The target is 7,8-dihydroneopterin aldolase from *Acidihalobacter*, an enzyme of folate biosynthesis; the sequence used here may be one domain of it. The binder is a nanobody, numbered sequentially along the chain shown. None of the binders described here has been made or tested: structures and binding effects alike are computed predictions.

Target sequence: MDTVFIRGLRVETRIGVYSWERRIRQILRVDVELASDNARAATSEDIADTVNYAEVADRLHALGVAQDWTLVESYAERAAATILDEFDTPWVRIAVTKEVRLPQRTEVGVVIERGRHPGASA

Starting binder sequence: DVQLQASGGGSVQAGGSLRLSCVASQNIWKLSVLGWYRQVPGSQRERVALIRSDRPKYAGSVEGRFTISRDNAKNSIYLQMNNLKPEDSAVYYCRASGAEAYWGQGTQVTVSS

In silico complex, binder last:
Amino acid sequence: MDTVFIRGLRVETRIGVYSWERRIRQILRVDVELASDNARAATSEDIADTVNYAEVADRLHALGVAQDWTLVESYAERAAATILDEFDTPWVRIAVTKEVRLPQRTEVGVVIERGRHPGASA
Amino acid sequence: DVQLQASGGGSVQAGGSLRLSCVASQNIWKLSVLGWYRQVPGSQRERVALIRSDRPKYAGSVEGRFTISRDNAKNSIYLQMNNLKPEDSAVYYCRASGAEAYWGQGTQVTVSS
């Protein structure tokens, strides 16, 4: 099964364990991979046969601004569930990255995979 | 908080038709994705049809036979099911989502051969 991806999606949100963190707007970097039947879409040339990258990006941005978040893990879980429920894909991998203030500009975050990975069964 | 009430299920002979309805407690135009899902006991819930920005999308197994629609004035989502087959038998659930997802209680559809 082929994959499609979105890399470097900027998601504006209010996130953090402490209330002061949630009073400021922060930017998360979101990277997404999803399984797709690219061969079927290429043959039919019908956008309904493929995942629309812009719709996924808009949906993930909307999730980020729709509520305050405490944990990046919670955002990642909601995003993965939303993609699996609302887009034509059996599998998603999502990475949510937050830049922390460290001397070397360290990035921290989570990577999750949800759904059935179609490549292993073939 | 949005409450969804699904109805319109029942028993029908193969080749028949049913129309499912789902009434929301609030304006559905505020919810970005509306859809119908189905589940048989022991299986995963599967997506049947959805609307995103007034664009319907269907599972391949029902394309050409099922039609999803919405009526914002009635806060309702519909699923017209034509040429029903025994493998369409399931509990059908409506779903509406924005920041959170809301599910109806389900309505049983049974198609006999």
């Amino acid at each position: 099964m082929d994959t499609v991806f979105i890399r470097g999606l900027r998601v504006e949100t209010r996130i953090g364990v402490y209330s002061w963190e949630r009073r400021i707007r922060q930017i998360l970097r979101v990277d997404v991979e999803l399984a797709s039947d690219n061969a079927r879409a290429a043959t039919s040339e019908d956008i309904a046969d493929t995942v629309n990258y812009a719709e996924v990006a808009d949906r993930l941005h909307a999730l980020g601004v729709a509520q305050d978040w405490t944990l990046v893990e919670s955002y990642a879980e909601r995003a993965a569930a939303t993609i699996l429920d609302e887009f034509d894909t059996p599998w998603v991998r999502i990475a949510v990255t937050k830049e922390v203030r460290l001397p070397q500009r360290t990035e921290v975050g989570v990577v999750i995979e949800r759904g059935r990975h179609p490549g292993a069964s073939a | 908080d949005v409450q969804l009430q699904a109805s319109g299920g029942g028993s029908v002979q193969a080749g028949g038709s049913l129309r499912l309805s789902c009434v929301a407690s609030q304006n559905i135009w505020k919810l970005s994705v509306l859809g119908w899902y189905r589940q048989v006991p022991g299986s995963q819930r599967e997506r049947v049809a959805l609307i995103r920005s007034d664009r319907p999308k269907y599972a391949g197994s029902v394309e050409g036979r099922f039609t999803i629609s919405r009526d914002n004035a009635k806060n309702s989502i519909y699923l017209q099911m034509n040429n029903l087959k025994p493998e369409d038998s399931a509990v059908y659930y409506c779903r509406a989502s924005g920041a959170e997802a809301y599910w109806g209680q389900g309505t049983q559809v049974t198609v006999s051969s």

In the computed complex, the starting binder covers a largely acidic patch of the target. Glu55, Asp85 and Glu86 lie on helices and Asp88 in a loop, while Arg59 and Arg78 add positive charge and Ala66 a small apolar surface. From CDR2, the binder's Arg52 forms salt bridges with Glu55 and Glu86, and Leu50 rests against Glu86. From CDR3, Arg95 pairs with Asp85 and Glu86, Ser97 hydrogen-bonds to Arg59 and Glu86, and the backbones of Gly98 and Ala99 hydrogen-bond to Arg59 and Arg78. CDR1 contributes Val33, which lies against Glu86. Framework residues Tyr37 and Arg47 hold the edge of the site, Arg47 through a salt bridge with Asp88. Each design below is compared with the template, the best design so far.

### Design 1

The edit is p.Ser32Asp/p.Leu50Arg/p.Arg52Ile/p.Ser97Arg, and its predicted affinity probably sinks far below that of the template, which is retained. In the template, Arg52 pairs with two acids, Leu50 packs against Glu86, Ser97 hydrogen-bonds to Arg59 and Glu86, and Ser32 only grazes Arg59. With all four changed, no reliable binding arrangement is predicted. Isoleucine at 52 cannot form the salt bridges to Glu55 and Glu86, a likely part of the loss, but the four effects cannot be separated.

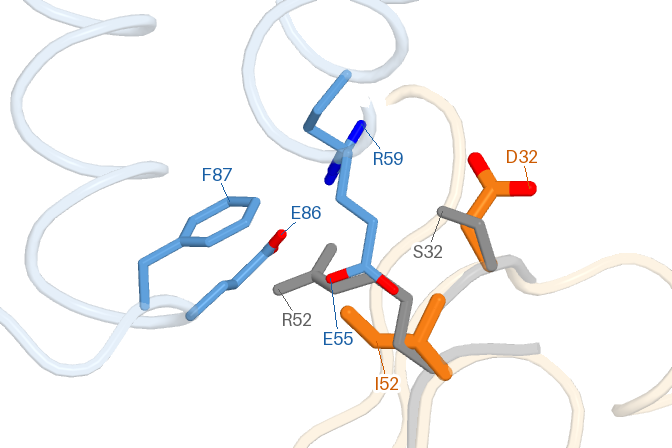
Close-up of p.Arg52Ile and p.Ser32Asp laid onto the earlier design's pose, with the old side chains gray, the new ones orange and target residues Glu55, Arg59, Glu86 and Phe87 blue. Throughout, dashed lines are the polar contacts of just the one model drawn; the text goes by what most predictions agree on, which may be fewer bonds.

### Design 2

The edit is p.Val33Ala/p.Lys57Asn, in CDR1 and CDR2. The model suggests that it leaves affinity for the target higher than before, and this design becomes the template. Val33 packs against Glu86, whereas Ala33 makes only light contact with Arg59 and Glu86. Lys57 has no steady contact, and Asn57 just reaches Glu55. Elsewhere, Ser32 now packs on Arg59, the binder's Arg55 forms a salt bridge with the target's Glu55, and Ala99 reaches Gln67; Arg47 loses its salt bridge with Asp88 and its hydrogen bond to the Phe87 backbone. The smaller side chain at 33 may let the loops settle differently, though the two edits are not tested apart.

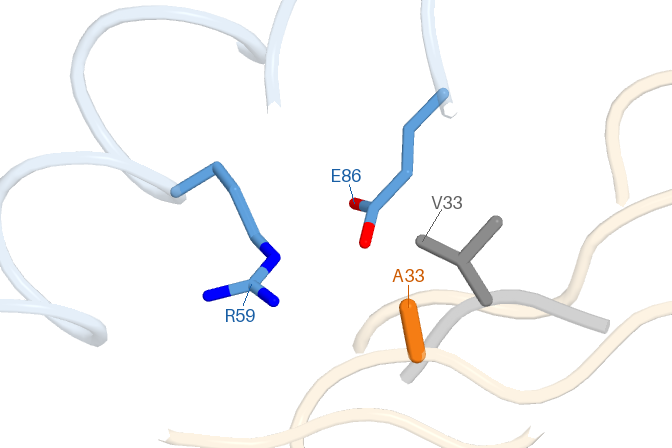
Close-up of p.Val33Ala with target residues Arg59 and Glu86.

### Design 3

The edit is p.Ser32Asn/p.Arg95Lys/p.Ser97Ile/p.Gly98Asn, and predicted binding after it is worse than that of the template, which stays in place. The binder shifts on the target. Lys95 keeps a salt bridge with Asp85 but loses the one Arg95 makes with Glu86. Ile97 packs on Glu86 without the hydrogen bonds of Ser97, and residues 32 and 98 lose their contacts with Arg59. Arg47 regains Asp88, yet Arg52 loses Glu55 and Ala99 loses both Ala66 and Gln67. Isoleucine's lack of polar groups probably contributes, but no single edit can be blamed.

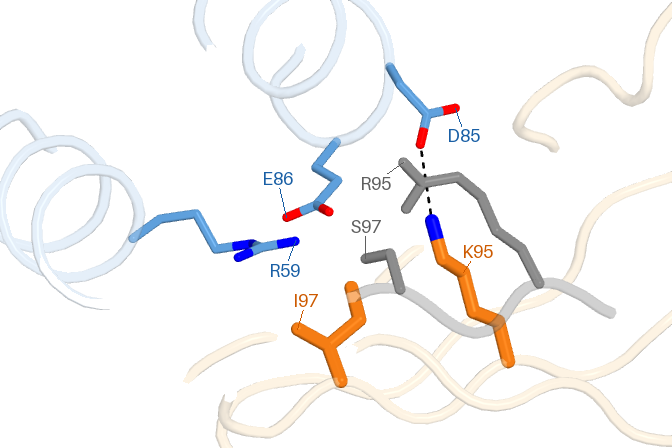
Close-up of p.Arg95Lys and p.Ser97Ile with target residues Arg59, Asp85 and Glu86.

### Design 4

The edit is p.Arg95Lys alone, in CDR3. With the template as reference, the predicted affinity of the binder for the target decreases sharply, and the template is unchanged. Arg95 forms salt bridges with both Asp85 and Glu86 and also packs on Glu86. With lysine there, no dependable pose is predicted. Both side chains are positively charged, so charge alone is not enough; arginine's broader charged group is probably better suited to serving two neighboring acids at once.

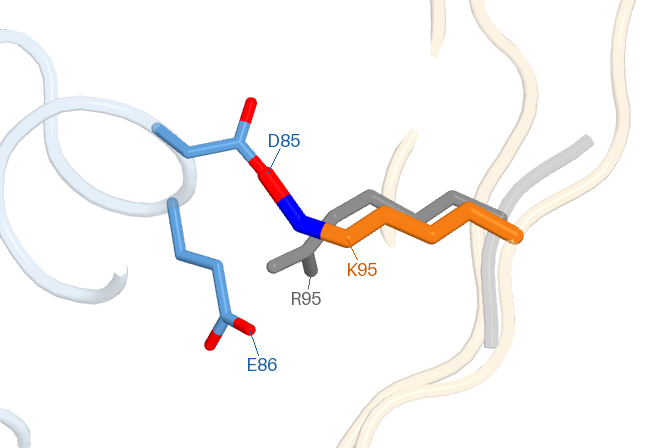
Close-up of p.Arg95Lys with target residues Asp85 and Glu86.

### Design 5

The edit is p.Leu50Gln/p.Gly98Met. Carrying it, the binder is predicted to bind the target less readily, and the template is kept. Leu50 packs on Glu86; Gln50 instead hydrogen-bonds to the Glu86 backbone. The backbone bond from position 98 to Arg59 survives the change to methionine. Arg47 regains its salt bridge with Asp88, while Ala99 loses its packing on Ala66. The new polar contacts evidently do not compensate in the prediction, and the contacts do not show which edit costs more.

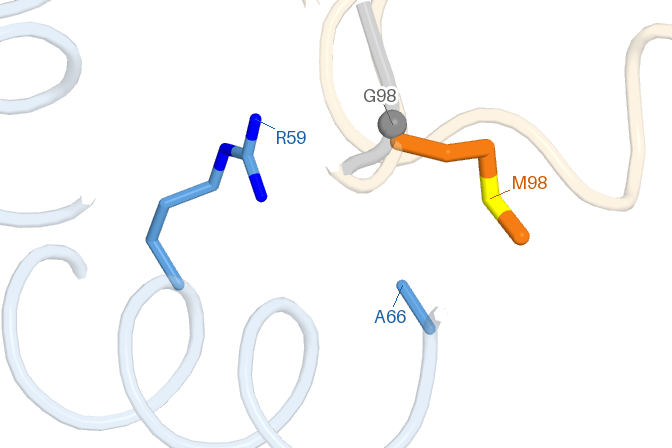
Close-up of p.Gly98Met with target residues Arg59 and Ala66.

### Design 6

The edit is p.Ser97Asp in CDR3, and its predicted affinity probably sinks far below that of the template, which remains. Ser97 is a small polar residue that hydrogen-bonds to both Arg59 and Glu86. Aspartate gives no trustworthy pose. Its negative charge is probably unwelcome beside Glu86, although Arg59 is also close and could offset part of that repulsion.

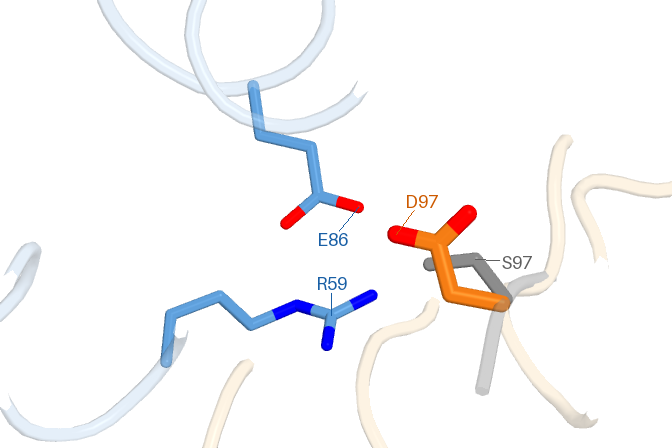
Close-up of p.Ser97Asp laid onto the earlier design's pose, with target residues Arg59 and Glu86.

### Design 7

The edit is p.Ser32Asn/p.Leu50Tyr/p.Arg52His/p.Glu100Arg. The model suggests that it leaves affinity for the target much lower than before, and the template stands. The residues replaced include Ser32, packed on Arg59; Leu50, on Glu86; and Arg52, which holds Glu55 by a salt bridge, hydrogen-bonds to the Glu86 backbone and packs on Phe87. Glu100 lies only loosely near Arg78. No convincing pose is predicted afterwards. Histidine, largely uncharged at neutral pH, is probably a weak stand-in for Arg52, but the edits cannot be ranked.

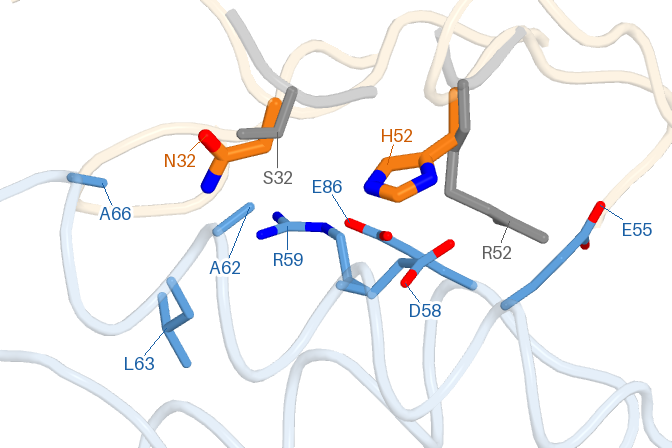
Close-up of p.Ser32Asn and p.Arg52His laid onto the earlier design's pose, with target residues Glu55, Asp58, Arg59, Ala62, Leu63, Ala66 and Glu86.

### Design 8

The edit is p.Ser32Thr/p.Arg52Leu/p.Arg55Glu/p.Gly98Leu, and predicted binding after it is far worse than that of the template, which is not replaced. Arg52 and Arg55 both form salt bridges with the target's Glu55 in the template. Here one becomes apolar and the other acidic, and the predicted complex has no well-defined arrangement. Removing two positive charges facing an acid probably hurts, although the changes at 32 and 98 may also contribute.

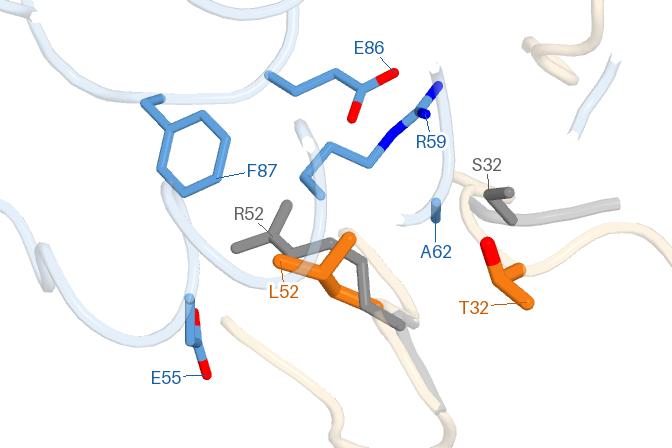
Close-up of p.Arg52Leu and p.Ser32Thr laid onto the earlier design's pose, with target residues Glu55, Arg59, Ala62, Glu86 and Phe87.

### Design 9

The edit is p.Ser32Trp/p.Ala99Tyr. With the template as reference, the predicted affinity of the binder decreases greatly, so the template carries over. Ser32 packs on Arg59; Ala99 packs on Ala66 and Gln67 while its backbone hydrogen-bonds to Arg78. With two large aromatic residues in their place, the pose can no longer be predicted with confidence. Crowding is a plausible cause, but this pair does not reveal which position suffers.

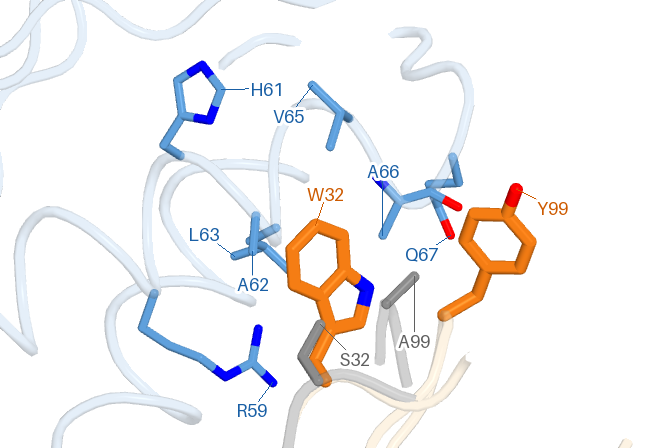
Close-up of p.Ala99Tyr and p.Ser32Trp laid onto the earlier design's pose, with target residues Arg59, His61, Ala62, Leu63, Val65, Ala66 and Gln67.

### Design 10

The edit is p.Gly98Asp in CDR3. Carrying it, the binder is predicted to bind the target more readily, and it becomes the template. The backbone of residue 98 hydrogen-bonds to Arg59 before and after, so the listed contact does not change. The added negative charge near positively charged Arg59 probably helps, although no salt bridge between them is seen.

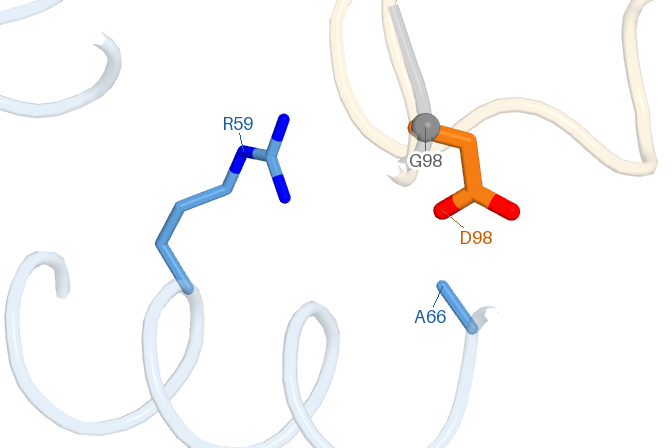
Close-up of p.Gly98Asp with target residues Arg59 and Ala66.

### Design 11

The edit is p.Arg55Thr in CDR2, and its predicted affinity probably stays about level with that of the template, which is retained. The binder's Arg55 forms a salt bridge with the target's Glu55; Thr55 makes only slight contact with the same residue. Losing this ion pair costs little in the prediction, perhaps because Arg52 also engages Glu55.

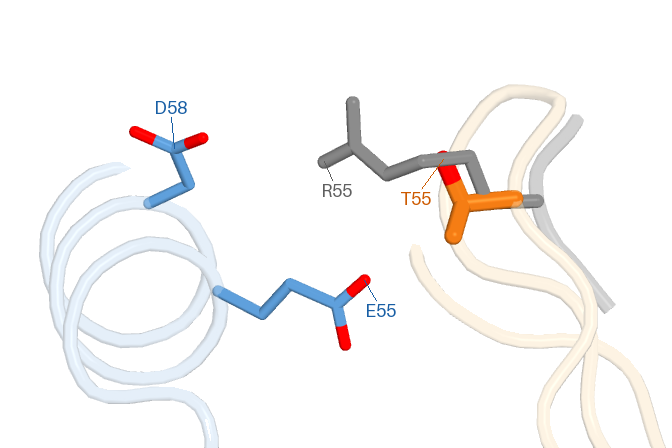
Close-up of p.Arg55Thr with target residues Glu55 and Asp58.

### Design 12

The edit is p.Ala99Trp in CDR3. The model suggests that it leaves affinity for the target far lower than before, and the template is unchanged. Ala99 packs on Gln67, and its backbone hydrogen-bonds to Arg78. Tryptophan leaves no settled pose. As the only edit, it points to size as the likely problem: the space that holds alanine probably cannot take a bulky ring system.

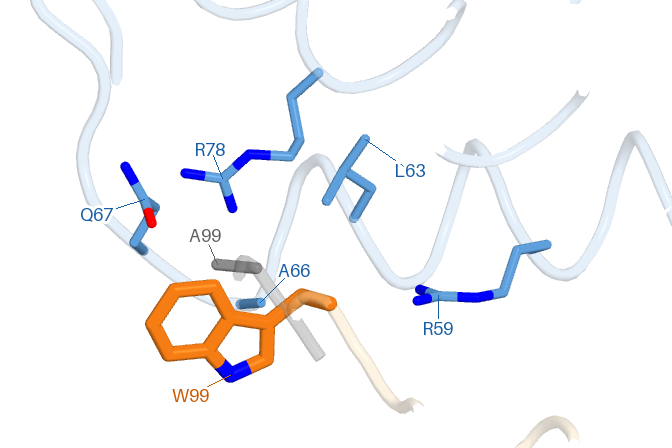
Close-up of p.Ala99Trp with target residues Arg59, Leu63, Ala66, Gln67 and Arg78.

### Design 13

The edit is p.Ile28Val/p.Leu31Phe/p.Asn57Ile/p.Glu100Tyr, and predicted binding after it is roughly on par with that of the template, which stays. Residues 28 and 31 have no steady target contact in either form, and residue 57 only skims Glu55 throughout. The visible change is in CDR3, where Tyr100 packs on Gln67 and Arg78 while Glu100 merely brushes Arg78; Ala99 also gains Trp69. The contacts do not explain why this extra packing brings no predicted gain.

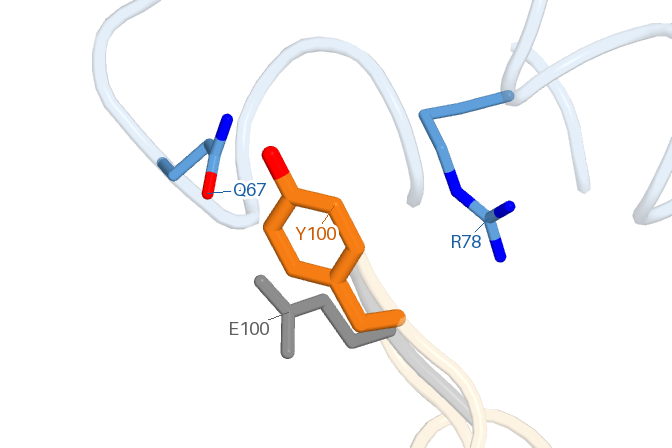
Close-up of p.Glu100Tyr with target residues Gln67 and Arg78.

### Design 14

The edit is p.Ser32Gly/p.Leu50Val/p.Arg55Ser/p.Ser97Asn. With the template as reference, the predicted affinity of the binder decreases strongly, and the template is kept. The edits remove or shorten side chains that meet Arg59, Glu86 and Glu55, and they enlarge Ser97, which hydrogen-bonds to Arg59 and Glu86. No credible pose results. Since p.Arg55Thr alone is nearly neutral, the loss of the Glu55 salt bridge is probably not the main cause; the other three remain entangled.

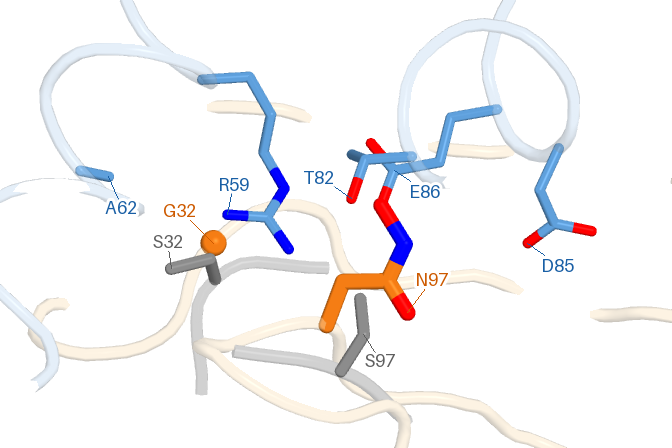
Close-up of p.Ser97Asn and p.Ser32Gly with target residues Arg59, Ala62, Thr82, Asp85 and Glu86.

### Design 15

The edit is p.Leu50Val/p.Ala99Val. Carrying it, the binder is predicted to bind the target much less readily, and the template holds. Val50 scarcely reaches Glu86, where Leu50 packs. Val99 keeps the backbone bond to Arg78 and packs more widely, on Ala66, Gln67, Trp69 and Arg78, and Arg52 adds a salt bridge with Glu86. The contact list therefore does not account for so large a drop; the shorter side chain at 50 or strain around 99 could be involved.

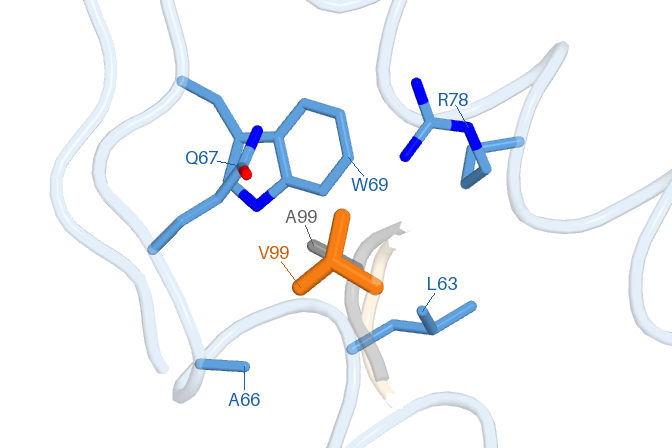
Close-up of p.Ala99Val with target residues Leu63, Ala66, Gln67, Trp69 and Arg78.

### Design 16

The edit is p.Leu31Phe/p.Ser32Tyr/p.Asp54Glu/p.Arg55Lys, and its predicted affinity probably rises above that of the template, so it becomes the new one. In CDR1, Ser32 packs on Arg59 alone, while Tyr32 covers both Arg59 and Ala62. In CDR2, Lys55 preserves the salt bridge with the target's Glu55. Residues 31 and 54 make no steady contact before or after. Tyrosine's larger aromatic surface is a plausible source of the gain, but the four edits arrive together.

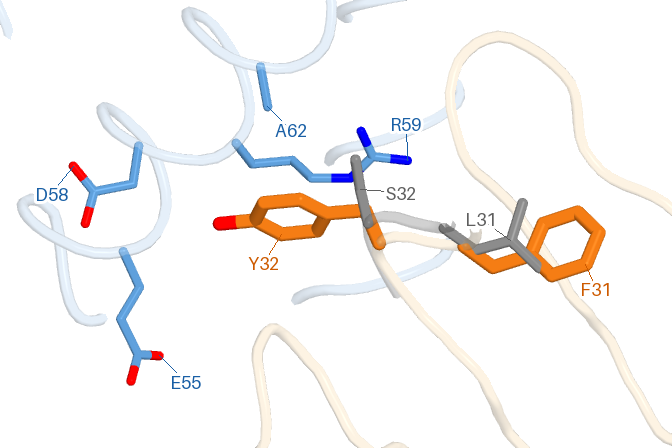
Close-up of p.Ser32Tyr and p.Leu31Phe with target residues Glu55, Asp58, Arg59 and Ala62.

### Design 17

The edit is p.Ser97Gln in CDR3. The model suggests that it leaves affinity for the target far lower than before, and the template does not change. Ser97 hydrogen-bonds to Arg59 and Glu86; glutamine, also polar but longer, leaves no reliable pose. Because glutamine is uncharged, charge cannot explain this loss. Its extra length probably does not fit where serine sits.

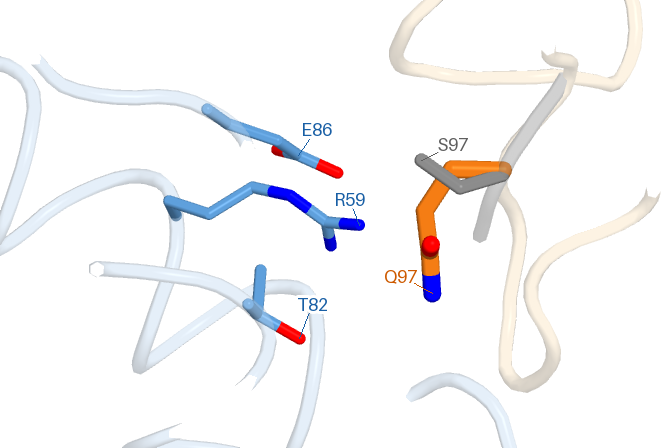
Close-up of p.Ser97Gln laid onto the earlier design's pose, with target residues Arg59, Thr82 and Glu86.

### Design 18

The edit is p.Tyr32Asp/p.Arg52Glu/p.Ser97Lys/p.Asp98Gln, and predicted binding after it is far worse than that of the template, which is retained. Tyr32 packs on Arg59 and Ala62, Arg52 pairs with Glu55, Ser97 hydrogen-bonds to Arg59 and Glu86, and the backbone of Asp98 bonds to Arg59. After the edits, no firm pose is predicted. Glutamate at 52 probably repels Glu55, but the shares of the four changes are unknown.

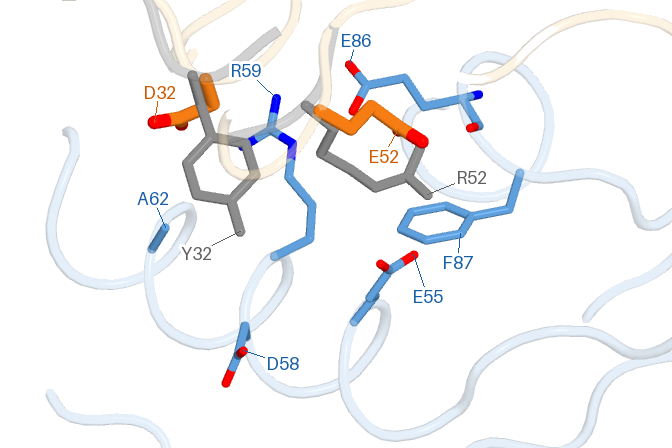
Close-up of p.Arg52Glu and p.Tyr32Asp laid onto the earlier design's pose, with target residues Glu55, Asp58, Arg59, Ala62, Glu86 and Phe87.

### Design 19

The edit is p.Tyr32Gln in CDR1. With the template as reference, the predicted affinity of the binder decreases, and the template is kept. Gln32 still packs on Arg59 and Ala62, the same residues that Tyr32 touches. The difference therefore probably lies in the quality of the contact: glutamine lacks the aromatic ring that tyrosine lays against this surface.

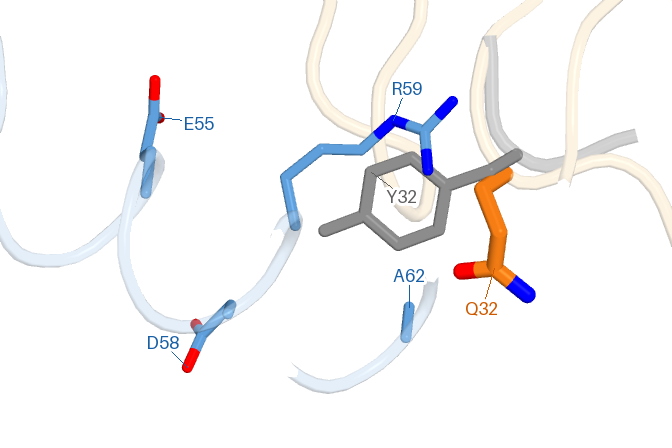
Close-up of p.Tyr32Gln with target residues Glu55, Asp58, Arg59 and Ala62.

### The best design and what the target wants

The best design overall is Design 16, which also contains the edits of Designs 2 and 10. Its predicted affinity is far above that of the starting binder, and confidence in its modelled interface is moderate.

Final binder sequence: DVQLQASGGGSVQAGGSLRLSCVASQNIWKFYALGWYRQVPGSQRERVALIRSEKPNYAGSVEGRFTISRDNAKNSIYLQMNNLKPEDSAVYYCRASDAEAYWGQGTQVTVSS

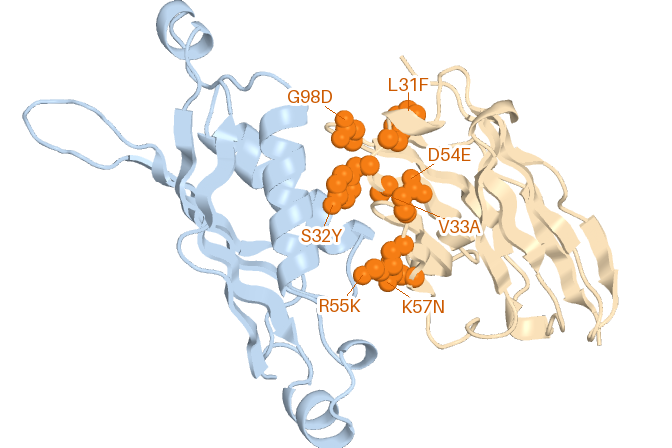
The whole final complex, with the target pale blue, the binder pale orange and the side chains that differ from the start shown as orange spheres.

The predictions favor a binder that brings positive charge to the acidic residues and keeps CDR3 compact. Position 95 wants arginine, facing Asp85 and Glu86; lysine alone is far worse. Position 97 wants serine: aspartate and glutamine each fail alone, and every other replacement appears in a losing combination. Position 99 wants alanine beside Ala66 and Gln67. Tryptophan fails there alone, while tyrosine and valine fail only in company, so those two are less certain.

Aspartate is favored at 98, near Arg59. Tyrosine at 32 is preferred to glutamine over Arg59 and Ala62, though its advantage over serine is never isolated. Arginine at 52 and leucine at 50 look worth keeping, since every design that changes either one loses, but always alongside other edits. A positive residue at 55 can pair with the target's Glu55, yet threonine is nearly as good, so this position is more forgiving. Alanine at 33 belongs to a favorable pair and remains unproven alone.

What to avoid, on these predictions, is bulk at 97 and 99, the loss of arginine at 95, and acidic side chains facing Glu55 or Glu86. More contacts do not by themselves promise a better binder, as the valine pair in Design 15 shows.